Q: What surface of the target does this nanobody cover? The target is MoaE, a molybdenum cofactor biosynthesis protein from a Nitrososphaerales archaeon.

Target: MIESGIYDKGRIKIASVISDLLSNLPKDAGALMLFIGVVREVGKGDKKVRKLEIESYDEHANSAIKKISDEIRNKYELSLARIYHFKGSFNVGEPLVLVIVVGKSRKQAYPALQEAIERYKKEPAMWKKEVYIDGSWAWIGD

Starting nanobody: EVQLVESGGGLVQAGGSLRLSCVASGIIVEESVLAWYRQPPGNERDWVATIVGRRTFYADSVKGRFTVSRDNAKNTLYLQMNSLEPEDTATYYCWDTGRKIWGQGTLVTVSS

This is the structural model for those sequences.
């Protein structure tokens, strides 16, 4: 299974990852939870988004994402934790990130997913630029 | 017209501290993604630190020793450098990520 990290858009096929996961799910797994972040049509200040650009300092972002997924897997005693964040240029509706947690029950999976989402948004060195239909743009920070 | 002007470089002994400034005009520092890079003599520019909103990021080589910050009232980006080592010797540059604009650089020399 592909390691957690940051990847160019198109390198990871989400449907294939999910299919492979379900085919190889541990017998004691009781909960599989997924989060897919997508580009919304309405951005900062209710402006209409034309595209979202995601850049990163790849070495740092990749290392940070791997660290987050490993720590969460250990902390919540999960069978699997994976974070795939994408970079490049994205149209509205395209996926930006896939988070996967697999645990014995939802008791482990819920808090694990929540922590994964909170941390991947803040800890990796990456940044998002919303480009609007009027040609303006803004960085999306906090 | 966008300009980034670095200052505060100089000669400092190992173990010492130095604060670099990057004064911006033509942009609003608070609304920008700004970074520090450094270019050691005869080498390529290496990433040092980035500030995005309230988040800060550091290269492993400087984490715990360097702090990036900004003063919105002065429209200025800072780099506080503590526990300086000879390998920190470089020209330090301010970078506006969105507009792809470099400052002129300020030289930091750390003597042993």
């Amino acid at each position: 299974m592909i390691e957690s990290g940051i990847y160019d858009k198109g390198r990871i096929k989400i449907a294939s990852v999910i299919s492979d996961l379900l085919s190889n799910l541990p017998k004691d797994a009781g909960a599989l939870m997924l989060f897919i972040g997508v580009v919304r049509e309405v951005g900062k200040g209710d402006k209409k988004v034309r595209k979202l650009e995601i850049e990163s300092y790849d070495e740092h972002a990749n290392s940070a994402i791997k660290k987050i997924s490993d720590e969460i897997r250990n902390k919540y005693e999960l069978s699997l934790a994976r974070i795939y964040h994408f970079k490049g240029s994205f149209n509205v509706g395209e996926p930006l990130v896939l988070v996967i947690v697999v645990g014995k029950s939802r008791k482990q999976a819920y808090p694990a997913l929540q922590e994964a989402i909170e941390r991947y948004k803040k800890e990796p060195a990456m940044w998002k630029k919303e480009v609007y239909i009027d040609g303006s743009w803004a960085w999306i920070g906090d | 017209e966008v300009q980034l002007v670095e200052s505060g470089g100089g000669l400092v002994q190992a173990g010492g501290s130095l604060r670099l400034s990057c004064v911006a005009s033509g942009i609003i520092v608070e609304e920008s993604v700004l970074a520090w890079y450094r270019q050691p003599p005869g080498n390529e520019r290496d990433w040092v630190a980035t500030i995005v909103g309230r988040r800060t990021f550091y290269a492993d080589s400087v984490k715990g020793r360097f702090t990036v910050s900004r003063d919105n009232a002065k429209n200025t980006l800072y780099l506080q450098m503590n526990s300086l080592e000879p390998e920190d010797t470089a020209t330090y540059y301010c970078w506006d990520t969105g507009r792809k604009i470099w400052g002129q650089g300020t030289l930091v020399t750390v003597s042993s």

A: It covers exposed strand tryptophans, W127, W137 and W139, and a neighbouring patch around the target's Y57, H60 and K122 to A125. Numbering is sequential along each chain, not an antibody scheme. All structures and outcomes here come from computer prediction, with nothing measured in a laboratory.

Q: The starting nanobody is the reference until a mutant improves on it. What about G53D+F57Y, in its CDR2? G53 has no steady contact, and F57 rests on the target's P124 and A125.

A: Predicted binding is about the same, so the reference stays. The new tyrosine keeps that packing and hydrogen-bonds to the backbone of the target's K122 and P124, while D53 only grazes G141. The binder's R55 loses its backbone bond to M126, perhaps offsetting the gain.

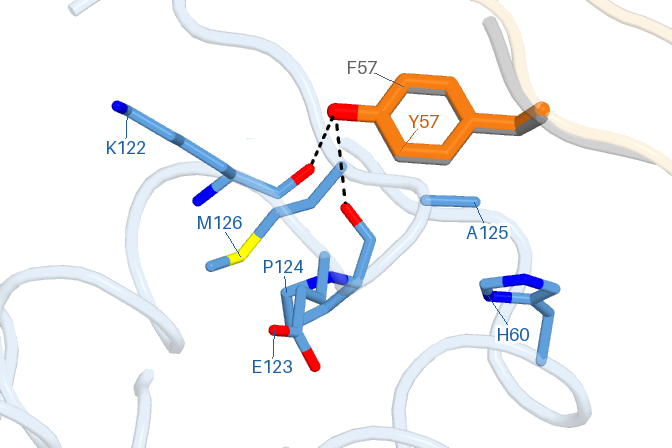
F57Y beside target residues K122 to M126, with the old side chain gray, the new one orange and the target blue, as in all close-ups. Here and below, any dashes link polar atoms that lie close in one sampled model; some don't hold up in repeat predictions, and the text doesn't count them.

Q: And S32R+R55S? S32, in CDR1, brushes the target's W139. R55, in CDR2, lies against K122 and hydrogen-bonds to the backbone of K121 and M126.

A: This mutant is predicted to bind far worse, with no reliable placement. Serine may be too short to replace R55's contacts, or R32 may not fit.

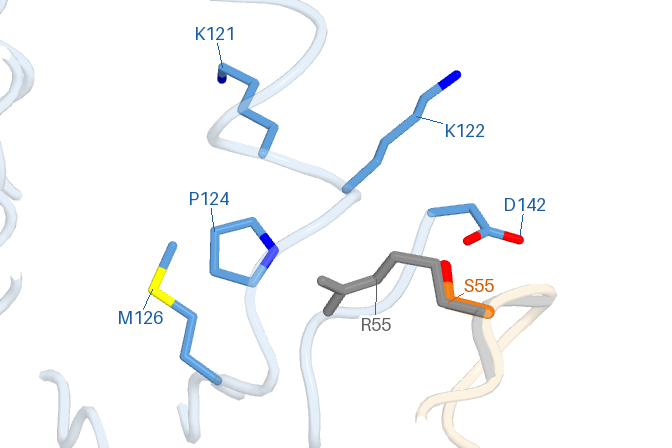
R55S laid onto the earlier pose, near target K121, K122 and M126.

Q: What of F57D+G98Y? F57 covers the target's P124 and A125, and G98, in CDR3, lightly touches K129, W137 and W139.

A: Again the prediction is far worse binding and an uncertain pose. Charge on a nonpolar patch and bulk in place of glycine are both plausible causes.

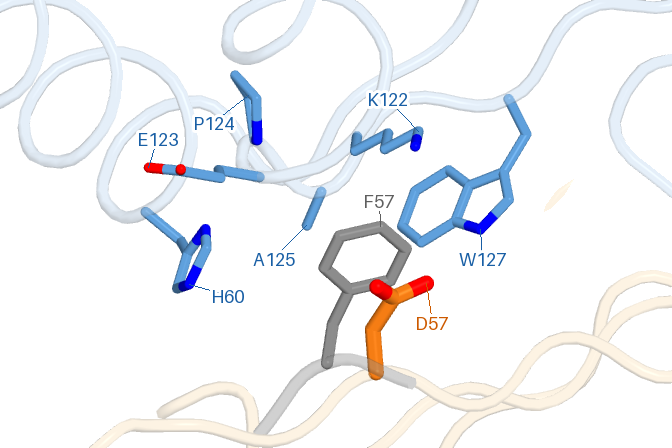
F57D with target H60, P124 and A125.

Q: How does T50I fare? This CDR2 threonine sits against the target's W127.

A: It is predicted to bind far better and becomes the reference. I50 touches both W127 and the target's Y57, and the binder's F57 now packs against H60. Trading a hydroxyl for a longer hydrocarbon branch probably fills the space between the target's rings.

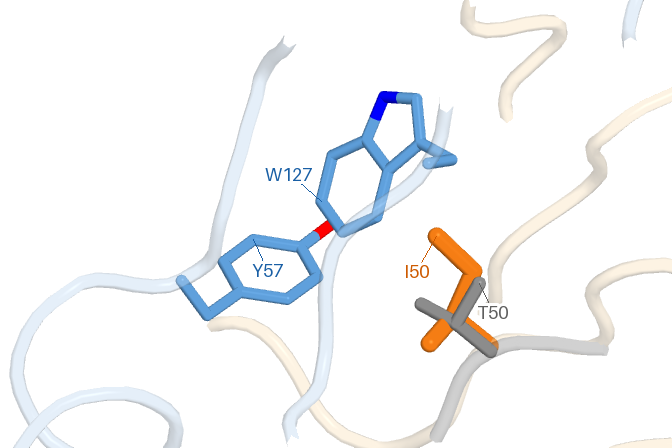
T50I with target Y57 and W127.

Q: With I50 in place, what about F57Y+Y58F in CDR2? F57 contacts the target's H60 and E123 to A125, while Y58 just skims H60.

A: Predicted binding is better, and both changes carry forward. The binder's Y57 adds packing on K122 and hydrogen bonds to the backbone of K122 and P124, though R55 gives up a bond to K122's backbone. F58 still skims H60. The new hydroxyl may help, but F57Y brought no gain alongside G53D, so the credit stays with the pair.

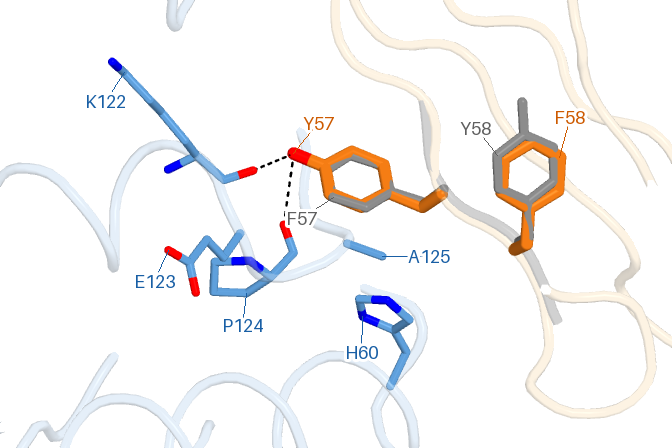
F57Y+Y58F with target H60 and K122 to A125.

Q: Then I50V+Y57P? I50 bridges the target's Y57 and W127, and the binder's tyrosine spans H60 and K122 to A125.

A: That pair is predicted to bind far worse. V50 reaches only W127, and P57 only P124 and A125, without the hydrogen bonds. The binder's W47 gains packing on A125 and R55 gains backbone bonds, but these apparently cannot make up for the smaller side chains.

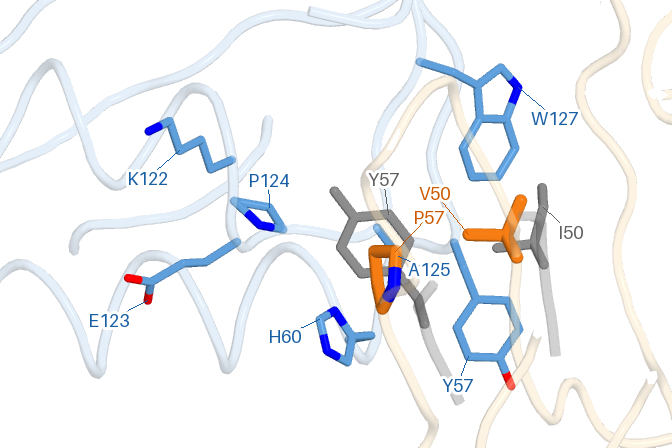
I50V+Y57P with target Y57, H60, K122 to A125 and W127.

Q: What happens with R55Y+F58V? R55 leans on the target's K122, and F58 hardly meets H60.

A: Predicted binding gets worse. Y55 still leans on K122 and V58 still hardly meets H60, so the contacts do not explain the drop.

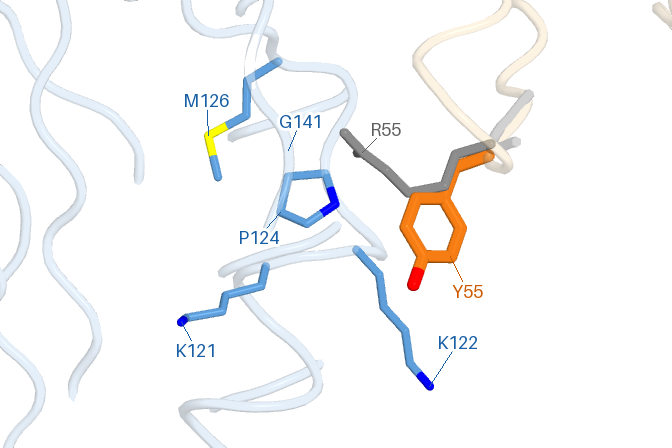
R55Y with target K121, K122 and M126.

Q: And R55F+Y57H? Both old residues touch the target's K122, with the tyrosine also covering H60 and E123 to A125.

A: The mutant is predicted to bind far worse and finds no dependable pose. Histidine probably cannot match tyrosine's reach, though losing the arginine may also matter.

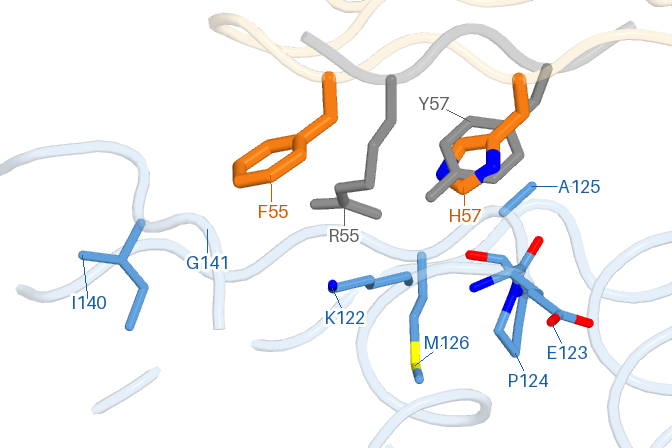
R55F+Y57H with target K122 to M126.

Q: What about T97I, in CDR3? The threonine nestles against the target's W127 and W139.

A: Far worse binding is predicted. I97 touches both tryptophans, but the binder's K100 loses its salt bridge to the target's E55. The extra bulk or missing hydroxyl may shift CDR3, so the substitution that suits position 50 does not transfer here.

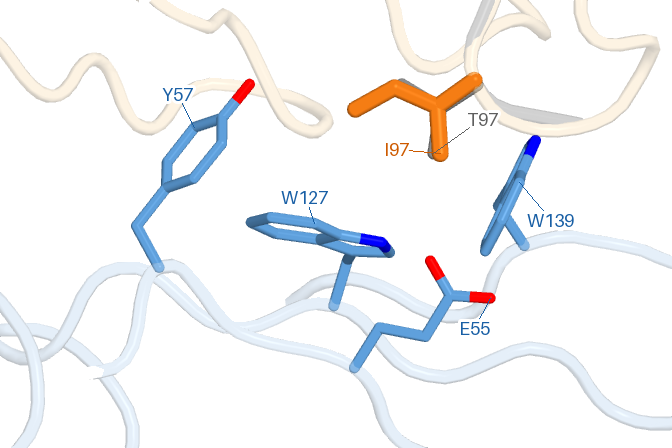
T97I with target E55, W127 and W139.

Q: How about G53R? In the reference, this glycine only grazes the target's D142.

A: Predicted binding is essentially unchanged, and the change is not kept. R53 hydrogen-bonds to the backbone of the target's G141, and the binder's G98 backbone bonds to K129. However, R53 sits near the target's K44 and R55 near K122, and repulsion between these positive charges may cancel the benefit.

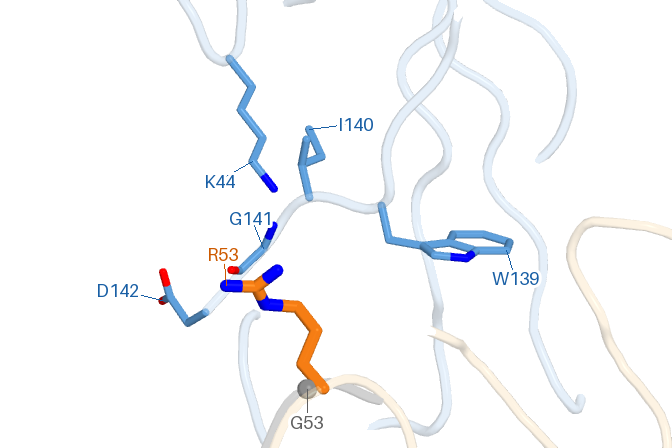
G53R with target K44, G141 and D142.

Q: And G98S+R99N, in CDR3? G98 brushes the target's K129, W137 and W139, and R99 lies on W137.

A: Together they are predicted to bind far worse. S98 packs against W137 and W139 and hydrogen-bonds to the latter, but N99 has no steady contact and the binder's T97 leaves W139. Losing arginine's long side chain from the ring could be costly, as could crowding at 98.

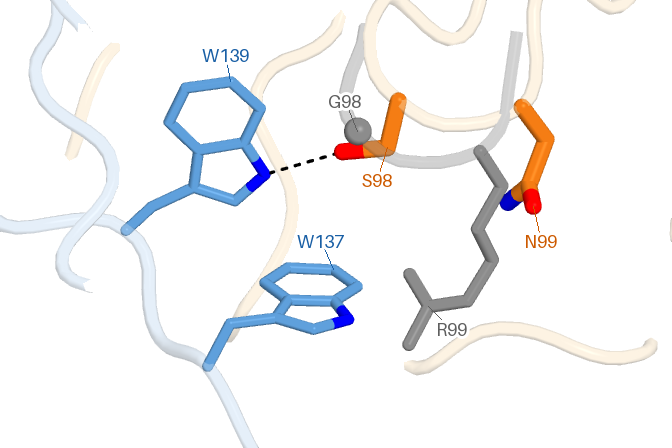
G98S+R99N with target W137 and W139.

Q: What does T97Y+G98W do? T97 sits on the target's W127 and W139, with G98 lightly touching beside it.

A: Predicted binding is far worse. Y97 keeps only W127, while W98 packs on W139 and hydrogen-bonds to E55. The binder's E31, V52 and R54 gain contacts, but its framework Y37 loses the target's Y57, and its own Y57 no longer packs on K122. The large rings seem to push the nanobody into a different seating.

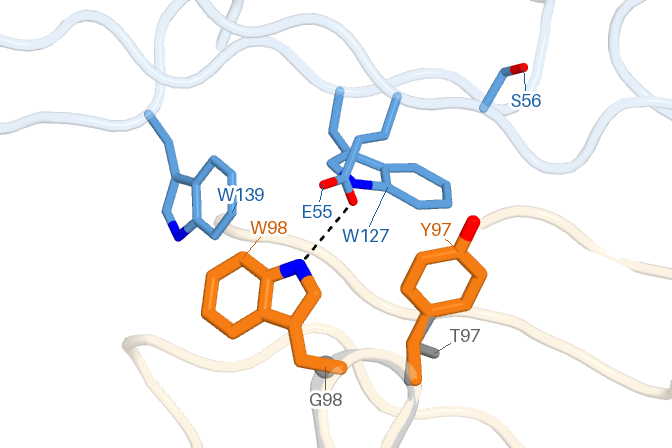
T97Y+G98W with target E55, W127 and W139, the old binder laid onto the new pose.

Q: What about A35G+R54P? A35, in CDR1, barely reaches the target's Y57, and R54, in CDR2, now barely reaches D142.

A: This one is predicted to bind worse. Neither new residue has a steady contact. Since little contact is lost, the cause may lie in the backbone, which glycine loosens and proline restricts.

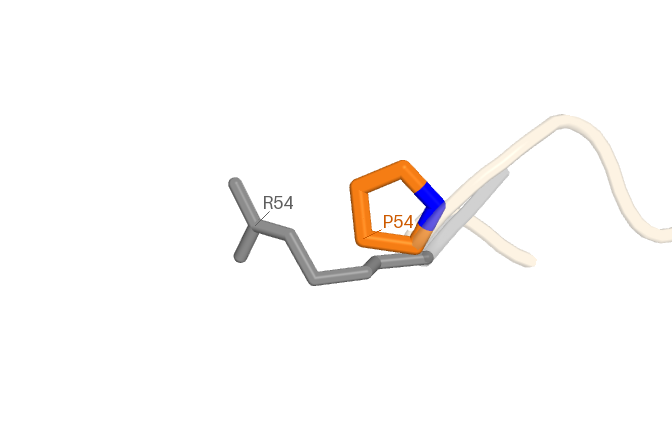
R54P, with no target residue close enough to be drawn.

Q: And S32Q+G53R? S32 grazes the target's W139, and G53 grazes D142.

A: The mutant is predicted to bind better and becomes the reference. R53 shows the same G141 bond as before, with the same nearby like charges and G98 bond to K129, but now also packs on W139. Q32 only grazes that ring. Because G53R alone is neutral, glutamine may help indirectly, perhaps by positioning the arginine.

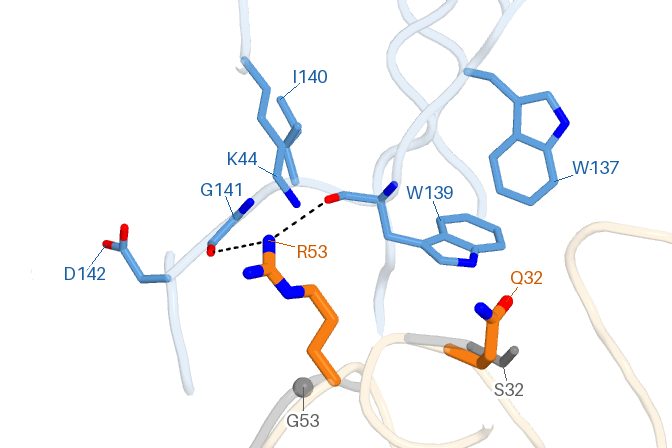
S32Q+G53R with target K44, W139 and G141.

Q: What about Y57E in the binder? The tyrosine covers the target's H60 and K122 to A125, bonding to K122's backbone.

A: It is predicted to bind far worse, with no trustworthy pose. Despite the lysine nearby, this patch seems to need a broad ring more than a negative charge, consistent with the aspartate, proline and histidine mutants.

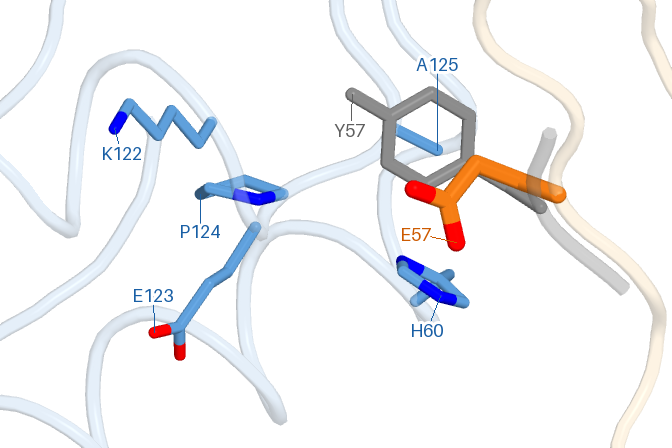
Y57E with target H60 and K122 to A125.

Q: And G98Y by itself? The glycine's backbone now hydrogen-bonds to the target's K129.

A: The prediction is far worse binding. Y98 packs on K129, W137 and W139 and hydrogen-bonds to W137, yet the binder's T97 loses W127 and W139, and R99 loses W137. A side chain here probably displaces its neighbours from the target.

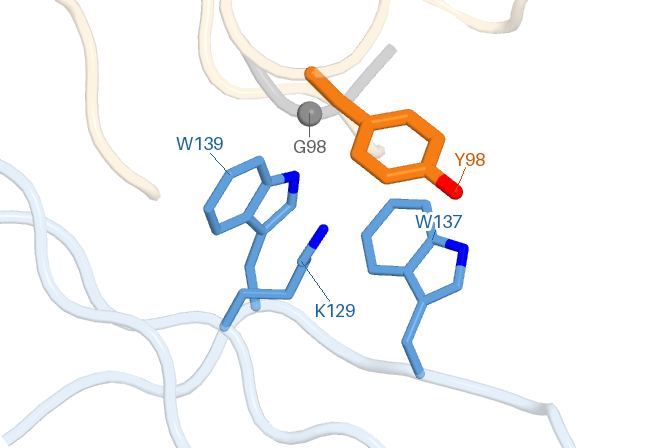
G98Y with target K129, W137 and W139.

Q: Which design is best overall?

A: The one carrying S32Q+T50I+G53R+F57Y+Y58F. It is predicted to bind far better than the start, with a confidently modelled interface.

Final nanobody: EVQLVESGGGLVQAGGSLRLSCVASGIIVEEQVLAWYRQPPGNERDWVAIIVRRRTYFADSVKGRFTVSRDNAKNTLYLQMNSLEPEDTATYYCWDTGRKIWGQGTLVTVSS

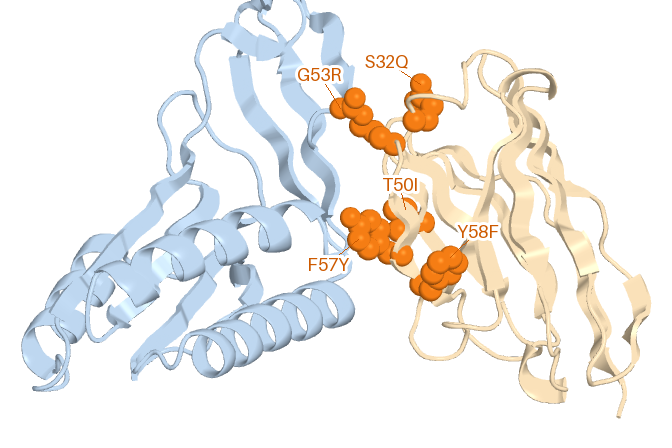
The final complex, with the target pale blue, the binder pale orange and side chains that differ from the start as orange spheres.

Q: What does this target want from a binder?

A: The predictions favor close, largely nonpolar packing on its aromatic rings. Isoleucine at binder position 50, spanning the target's Y57 and W127, is the clearest gain. The binder's V33 and V52 also cover W127, while its framework Y37 and W47 meet the target's Y57. Position 57 favors a large aromatic over H60 and K122 to A125, with tyrosine adding a backbone hydrogen bond.

In CDR3, they favor a small threonine at 97 and glycine at 98, with R99 on the target's W137 and K100 paired with E55. At the edge, R53 is favored in company with Q32, and R55 is best kept, although it is only ever replaced alongside another change.

They disfavor acidic or smaller residues at 57, extra bulk at 97 or 98, and new contacts that come at the cost of neighbouring ones.